# Editing a minibinder against a Steinernema double-psi beta-barrel protein

The target was an RlpA-like double-psi beta-barrel domain-containing protein from Steinernema, and the sequence used may represent just one domain of it.

Target sequence: MFTFLCGVHIEQEQDGDFTYYNDAGFGACGDPIDAATEDLVAVSYEWFSTDEFPNPNNDPVCKNVCVTVSYGGKSITVPVKDKCPSCNKHHLDLSQSAFQQLADLDVGHVYGAKFTFVYCYKNV

The starting design was a minibinder of 67 residues: RLVRDPELVARLIARAAPEYRAYAARRAAAGRGPQARQYPVEYRGRSYVVYFDDVLGRLVILVFLND

In silico complex, binder last:
Amino acid sequence: MFTFLCGVHIEQEQDGDFTYYNDAGFGACGDPIDAATEDLVAVSYEWFSTDEFPNPNNDPVCKNVCVTVSYGGKSITVPVKDKCPSCNKHHLDLSQSAFQQLADLDVGHVYGAKFTFVYCYKNV
Amino acid sequence: RLVRDPELVARLIARAAPEYRAYAARRAAAGRGPQARQYPVEYRGRSYVVYFDDVLGRLVILVFLND
């Protein structure tokens, strides 16, 4: 197993935890986003290869990459659109709309999840 | 493409910094750090992006030509 550009491992399941946020703006991957209403994820800064891709718009983690998150018998797949500089690599910061599909918002921080980087391909 | 001219970089950062600072302050009020953010800036007929990335209190600011 070798690491793709500082550790993005397509289809390799990881143990993880998740929170949510609801900001709007231009995310690290270059798209305008609204995390209150759009399904998306901010992934840890540790998944970005900033030495090779100082402009994160060009980082492979932003290009046709989604995250499948599994918790409590439920699973969702959301695109990587943003960078979480305060997250370690096992911590996802999901959009509010995505989080709500897996847990009540008042939980705030969910532990014991699984997630996998996947290519978004035609359906995500 | 990274913009390297220090005077141009400073001017472009000055255009974007107030909005980023307000955003970062709102995040801090909620007990959270800011996500990385980009701000398009038009200057002298050219489009730029100012990128802010605050990794655990280490703020990096870069300016790219948005061609």

The site on the target included the stretch from Y20 to A28, the loop from P54 to N57, the segment from D82 to P85, and Y45 and D93. It offered acidic side chains, exposed backbone, and aromatic and proline rings.

All structures and outcomes here came from computational prediction, with nothing measured in a laboratory. Each design was made from the best one so far, the incumbent, and compared with it. Edited positions always belong to the binder.

## Q to N at position 38, V to S at position 55

In the binder's first strand, Q38 paired backbone to backbone with target F26 and hydrogen bonded to N57 and the backbone of A28. The loop residue V55 rested against target Y45 and P85.

This design was expected to be a stronger binder and became the incumbent. N38 kept the F26 pairing, with its shorter amide now reaching the backbone of target G27. S55 retained both of valine's partners, although binder D53 stopped packing against target K83. The shorter amide may have fitted better, but either edit could have brought the gain.

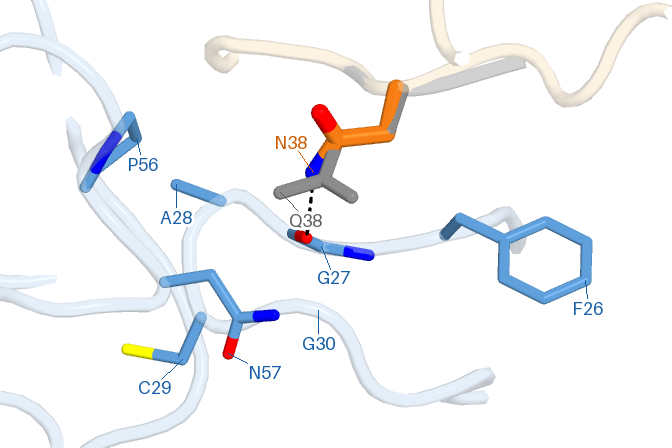
Q to N at position 38 is shown near target F26, G27 and A28, with the old side chain gray, the new one orange and target residues blue. These views use one predicted model apiece and draw its polar contacts as dashes; a bond that most other predictions lack is treated as absent in the text.

## Q to K at position 35, Y to E at position 51

Q35, in a loop, lay against target Y21, D82 and C84 and hydrogen bonded to D93. Y51, in the second strand, covered target A28 and P56.

The pair was expected to make a far weaker binder. K35 formed a salt bridge with D93 but left D82 and C84. E51 kept only P56, and binder L62 lost target P54. The new charge pair probably could not repay the lost packing.

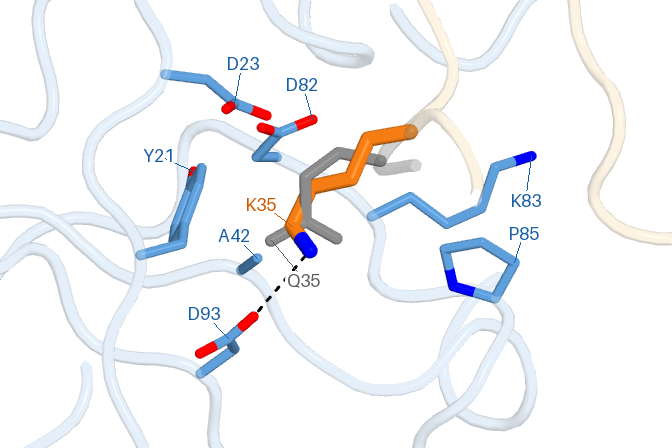
Q to K at position 35 is shown with target Y21, D82 and D93.

## R to E at position 27, P to S at position 40

From the first helix, R27 formed a salt bridge with target D23. In the first strand, P40 sat against target F26.

A far weaker binder was expected, and the design could not be placed reliably on the target. Glutamate would plausibly repel D23, while serine would offer F26 less nonpolar surface.

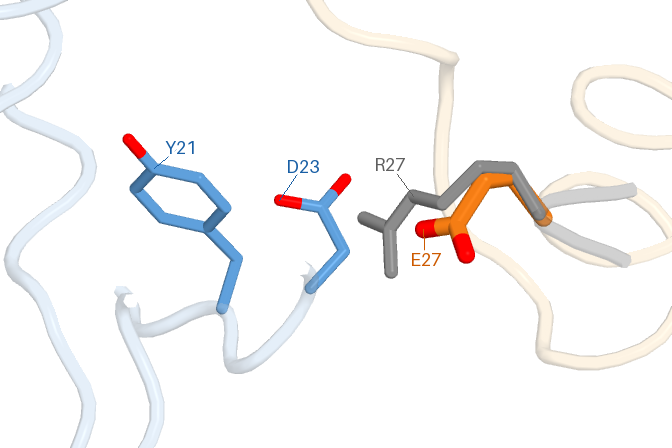
R to E at position 27 is shown with target Y21 and D23.

## R to Y at position 32, F to T at position 64

The loop residue R32 made a salt bridge with target D93 and a hydrogen bond to the backbone of Y20. F64, in the third strand, leaned on target N55.

The result was expected to be a much weaker binder. Y32 found no lasting partner, and T64 only grazed N55. Tyrosine lacks the charge that suited D93, and threonine may have been too short to engage N55.

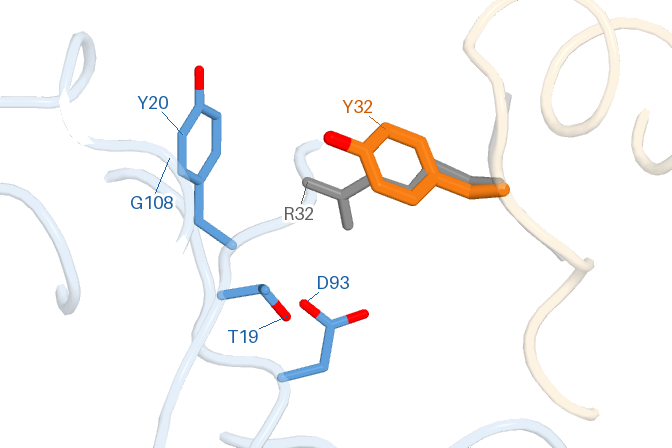
R to Y at position 32 is shown with target T19, Y20 and D93.

## R to Y at position 27, R to F at position 37

R27 paired with target D23, while R37, in the first strand, formed salt bridges with both D23 and D82.

With these edits, the design was expected to be a far weaker binder, and its position on the target was uncertain. Uncharged rings could not replace the salt bridges, which likely left this acidic patch poorly matched.

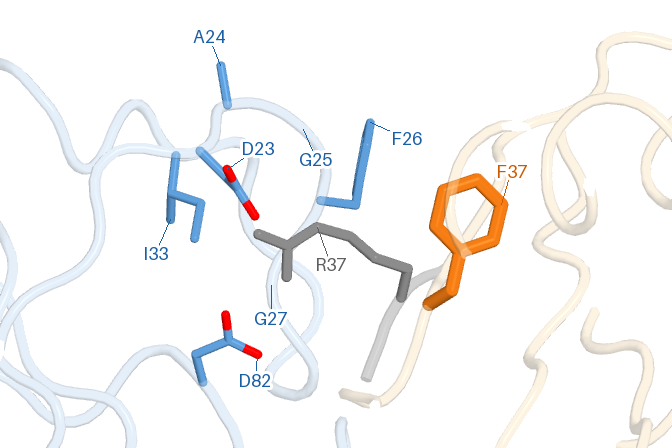
R to F at position 37 is shown with target D23, F26 and D82.

## R to L at position 37, N to D at position 38

These neighbors met different chemistry: R37 engaged target D23 and D82, whereas N38 bonded to the backbone of F26 and G27.

The expectation was a much weaker binder, with no dependable binding arrangement. Leucine removed a positive charge, and aspartate added a negative one near the acidic patch while giving up asparagine's side-chain hydrogen bond donor. Either could have been costly.

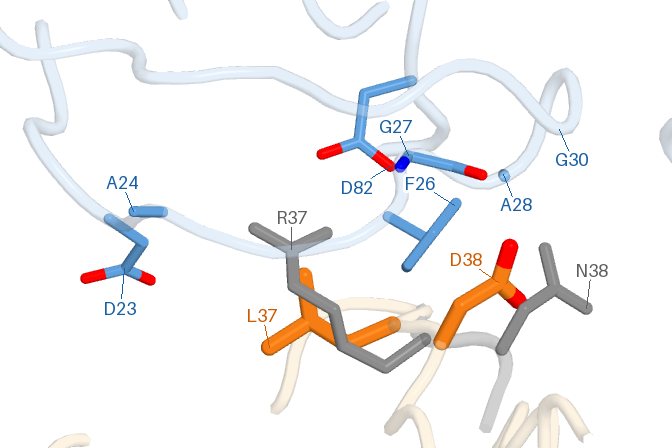
R to L at position 37 and N to D at position 38 are shown with target D23, F26, G27 and D82.

## A to V at position 36, Y to F at position 51

The loop residue A36 packed against target K83 and shared a backbone hydrogen bond with it. Y51 lay over target A28 and P56.

This design was expected to be a far weaker binder. V36 kept its K83 contacts and added A28 and P85. F51 exchanged A28 for N55, and binder L62 lost target P54. The branched valine may have crowded the ring away from A28, though the missing hydroxyl could also have mattered.

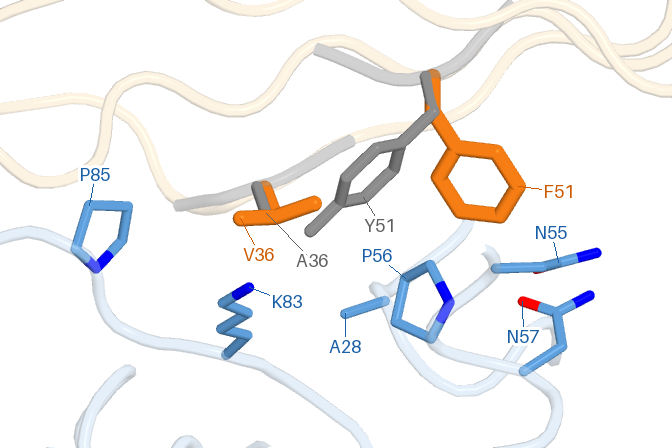
A to V at position 36 and Y to F at position 51 are shown with target A28, P56, K83 and P85.

## D to I at position 53, F to W at position 64

D53, in the second strand, formed a salt bridge with target K83, and F64 rested on target N55.

Together, the edits were expected to give a much weaker binder, for which no trustworthy complex emerged. Isoleucine could not balance the lysine's charge, and tryptophan may have been too bulky beside N55.

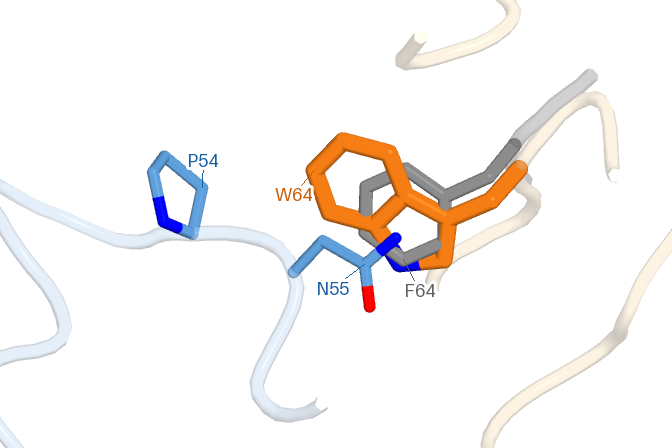
F to W at position 64 is shown with target P54 and N55.

## Q to H at position 35, D to R at position 53

Q35 lay among target Y21, D82 and C84 and bonded to D93. D53 was the charge partner of target K83.

The design was expected to be a far weaker binder. H35 kept the D93 bond and touched more of the target, adding A42 and K83. R53 reached P85 but put a positive charge beside K83, while binder Y51 lost target A28 and binder S55 lost target Y45. Repulsion in place of a salt bridge was a likely cause.

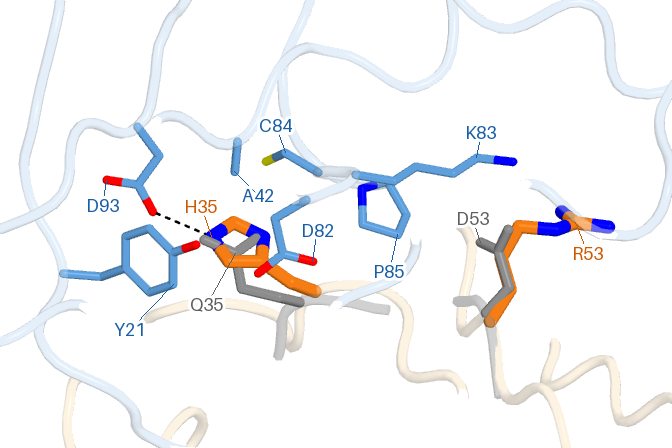
Q to H at position 35 and D to R at position 53 are shown with target Y21, K83, P85 and D93.

## Q to R at position 35, L to I at position 62

Q35 hydrogen bonded to target D93, and L62, in the third strand, packed against target P54.

Here a much weaker binder was expected, and the modelled placement was unreliable. Arginine might have been too long for the glutamine's niche, or isoleucine's earlier branching might have spoiled the fit with P54. The earlier contacts could not settle which.

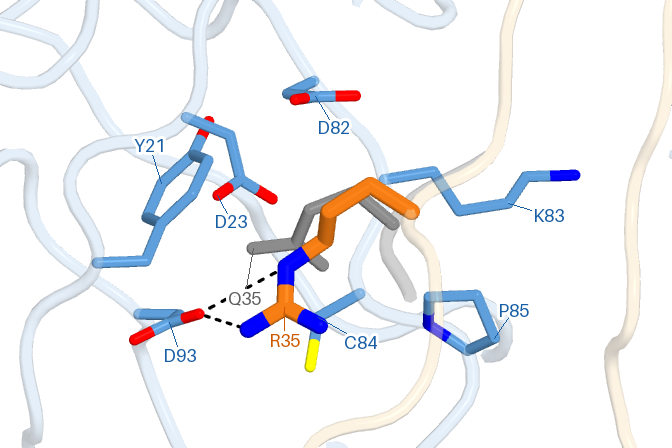
Q to R at position 35 is shown with target Y21, D82, C84 and D93.

## N to Y at position 38, P to V at position 40

N38 bonded to the backbone of target F26 and G27, and P40 packed on F26.

This pair was expected to be a weaker binder, though by less than the earlier losses. Y38 kept the F26 pairing, spread over F26, G27, A28 and P56, and made new hydrogen bonds to A28, N55 and N57. V40 still touched F26. However, binder Y51 lost target A28 and binder S55 lost target P85, so the large ring may have gained contacts at its neighbors' expense.

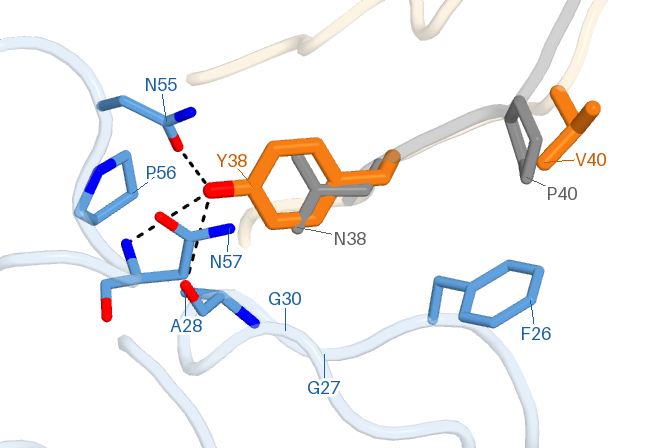
N to Y at position 38 and P to V at position 40 are shown with target F26, A28, N55 and P56.

## D to G at position 54, F to Q at position 64

The loop residue D54 only brushed target P85. F64 lay against target N55 without hydrogen bonding to it.

The design was expected to be a stronger binder, and it replaced the incumbent. Q64 both packed on N55 and hydrogen bonded to it, while G54 remained peripheral. Binder N38 gained bonds to N55 and the backbone of A28, and binder Y51 also reached N55. An amide probably suited the target's asparagine, although glycine may have helped by relaxing the loop.

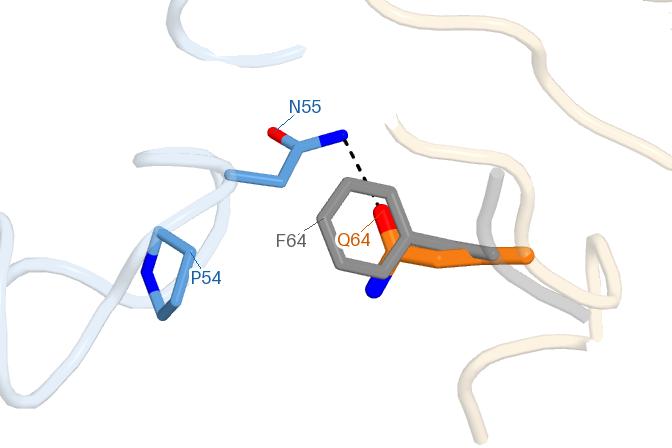
F to Q at position 64 is shown with target P54 and N55.

## Q to N at position 35, Q to F at position 64

Q35 combined packing on target Y21, D82 and C84 with a bond to D93. Q64 hydrogen bonded to target N55.

A far weaker binder was expected from this combination. The shorter N35 kept the D93 bond but lost the packing. F64 touched N55 without bonding, and the contacts just gained by binder N38 and Y51 disappeared. That reversal tied those contacts more closely to Q64 than to G54, though N35 may have caused much of the decline.

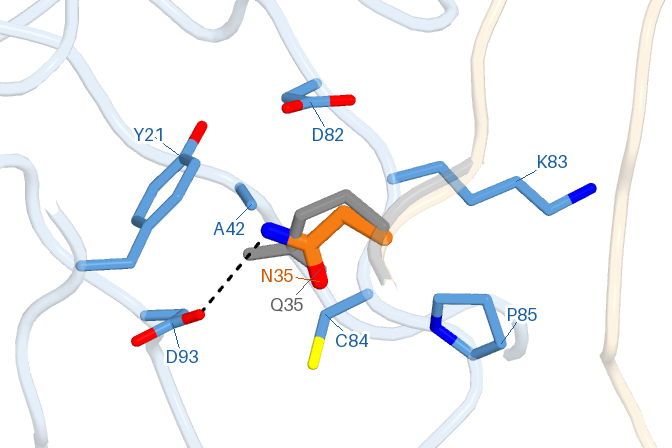
Q to N at position 35 is shown with target Y21, D82, C84 and D93.

## A to R at position 30, V to R at position 60

Neither A30, in the first helix, nor V60, in the third strand, made consistent contact with the target.

This design was expected to be a stronger binder and became the incumbent. R30 lightly touched target Y20 and N22. R60 hydrogen bonded to the backbone of target P54, despite lying near the positive K83. The long side chains may have extended the interface and complemented the target's overall negative charge, but their separate effects were unknown.

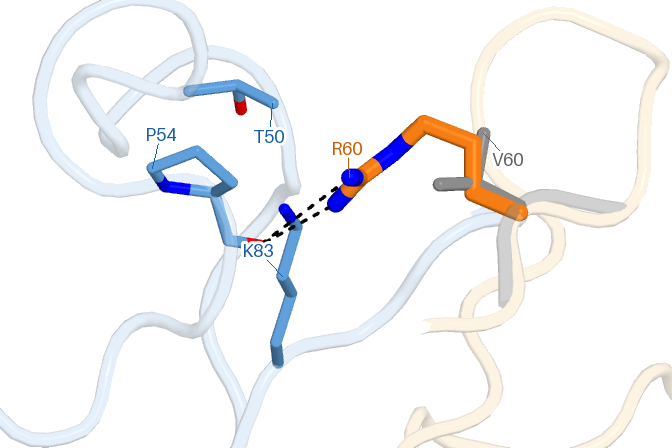
V to R at position 60 is shown with target T50, P54 and K83.

## Q to D at position 35, Y to S at position 51

Q35 still packed beside target D82 and bonded to D93, while Y51 now covered target A28, N55 and P56.

The edits were expected to yield a much weaker binder, with no well-defined placement. Aspartate between acidic target residues would probably be repelled, and serine would leave the ring's space largely empty.

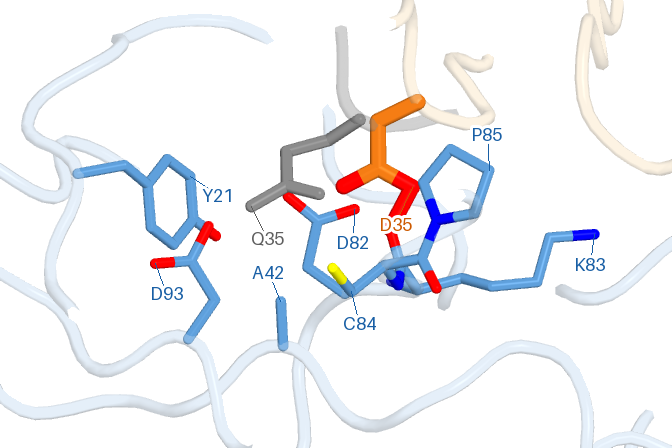
Q to D at position 35 is shown with target Y21, D82 and D93.

## R to E at position 37, Y to P at position 51

In this incumbent, R37 formed a salt bridge with target D82, and Y51 lay across target A28, N55 and P56.

The design was expected to be a far weaker binder, and how it would meet the target was unclear. Glutamate likely repelled D82, while proline removed the aromatic ring and could have disrupted the binder's strand.

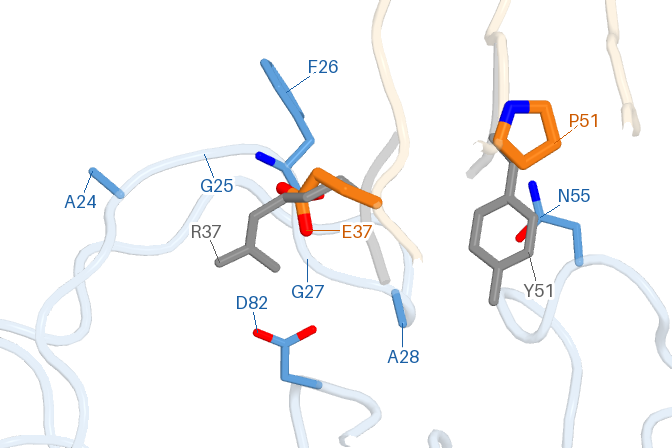
R to E at position 37 and Y to P at position 51 are shown near target A28, N55 and D82, with the variant laid onto the earlier design's pose.

## Q to R at position 35, N to D at position 38

Q35 bonded to target D93. N38 bonded to target N55 and to the backbone of F26 and G27.

A much weaker binder was expected, without a credible modelled complex. Each edit had already appeared in another pair with the same outcome. Both neutral amides may therefore have mattered, although neither edit was tested alone.

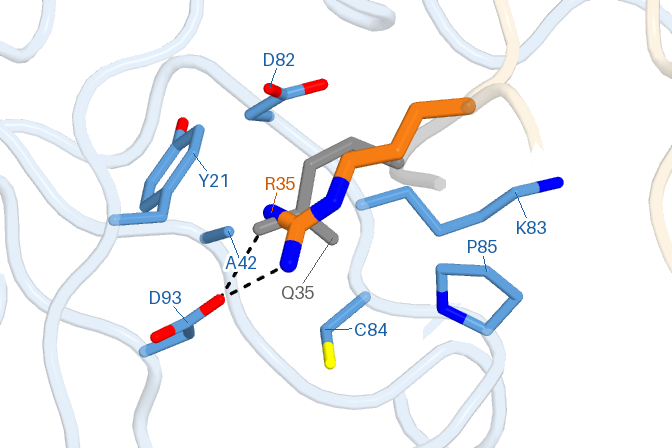
Q to R at position 35 is shown with target Y21, D82, C84 and D93.

## The final design and what the target wants

The best design overall had this sequence: RLVRDPELVARLIARAAPEYRAYAARRAARGRGPQARNYPVEYRGRSYVVYFDGSLGRLRILVQLND

It carried R30, N38, G54, S55, R60 and Q64. Its interface was predicted with confidence, and it was expected to be a far stronger binder than the starting design.

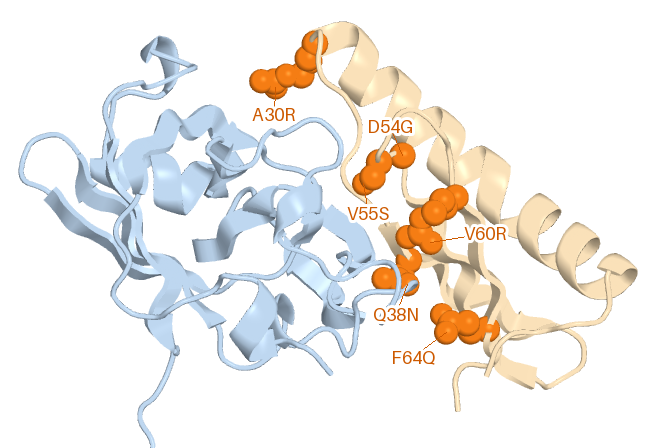
The whole final complex is shown with the target pale blue, the binder pale orange and the side chains that differ from the start as orange spheres.

Because edits came in pairs, the preference at any single position remained an inference. The predictions favored matching the target's charges: binder R27, R32 and R37 facing the acidic D23, D82 and D93, and binder D53 facing K83. They also favored neutral amides of suitable length, with binder Q35 reaching target D93, N38 following the F26 and G27 backbone, and Q64 meeting N55.

For packing, the favored arrangement kept a small A36 against target K83, P40 against F26, Y51 over A28, N55 and P56, and L62 against P54. The edges accepted glycine at 54, serine at 55, and arginine at 30 and 60.

The predictions argued against removing or reversing the established charge pairs, placing acids at 35, 38 or 51, and adding bulk at 36 or 38. Extra contacts at one position tended to accompany a weaker predicted binder when neighboring residues lost theirs.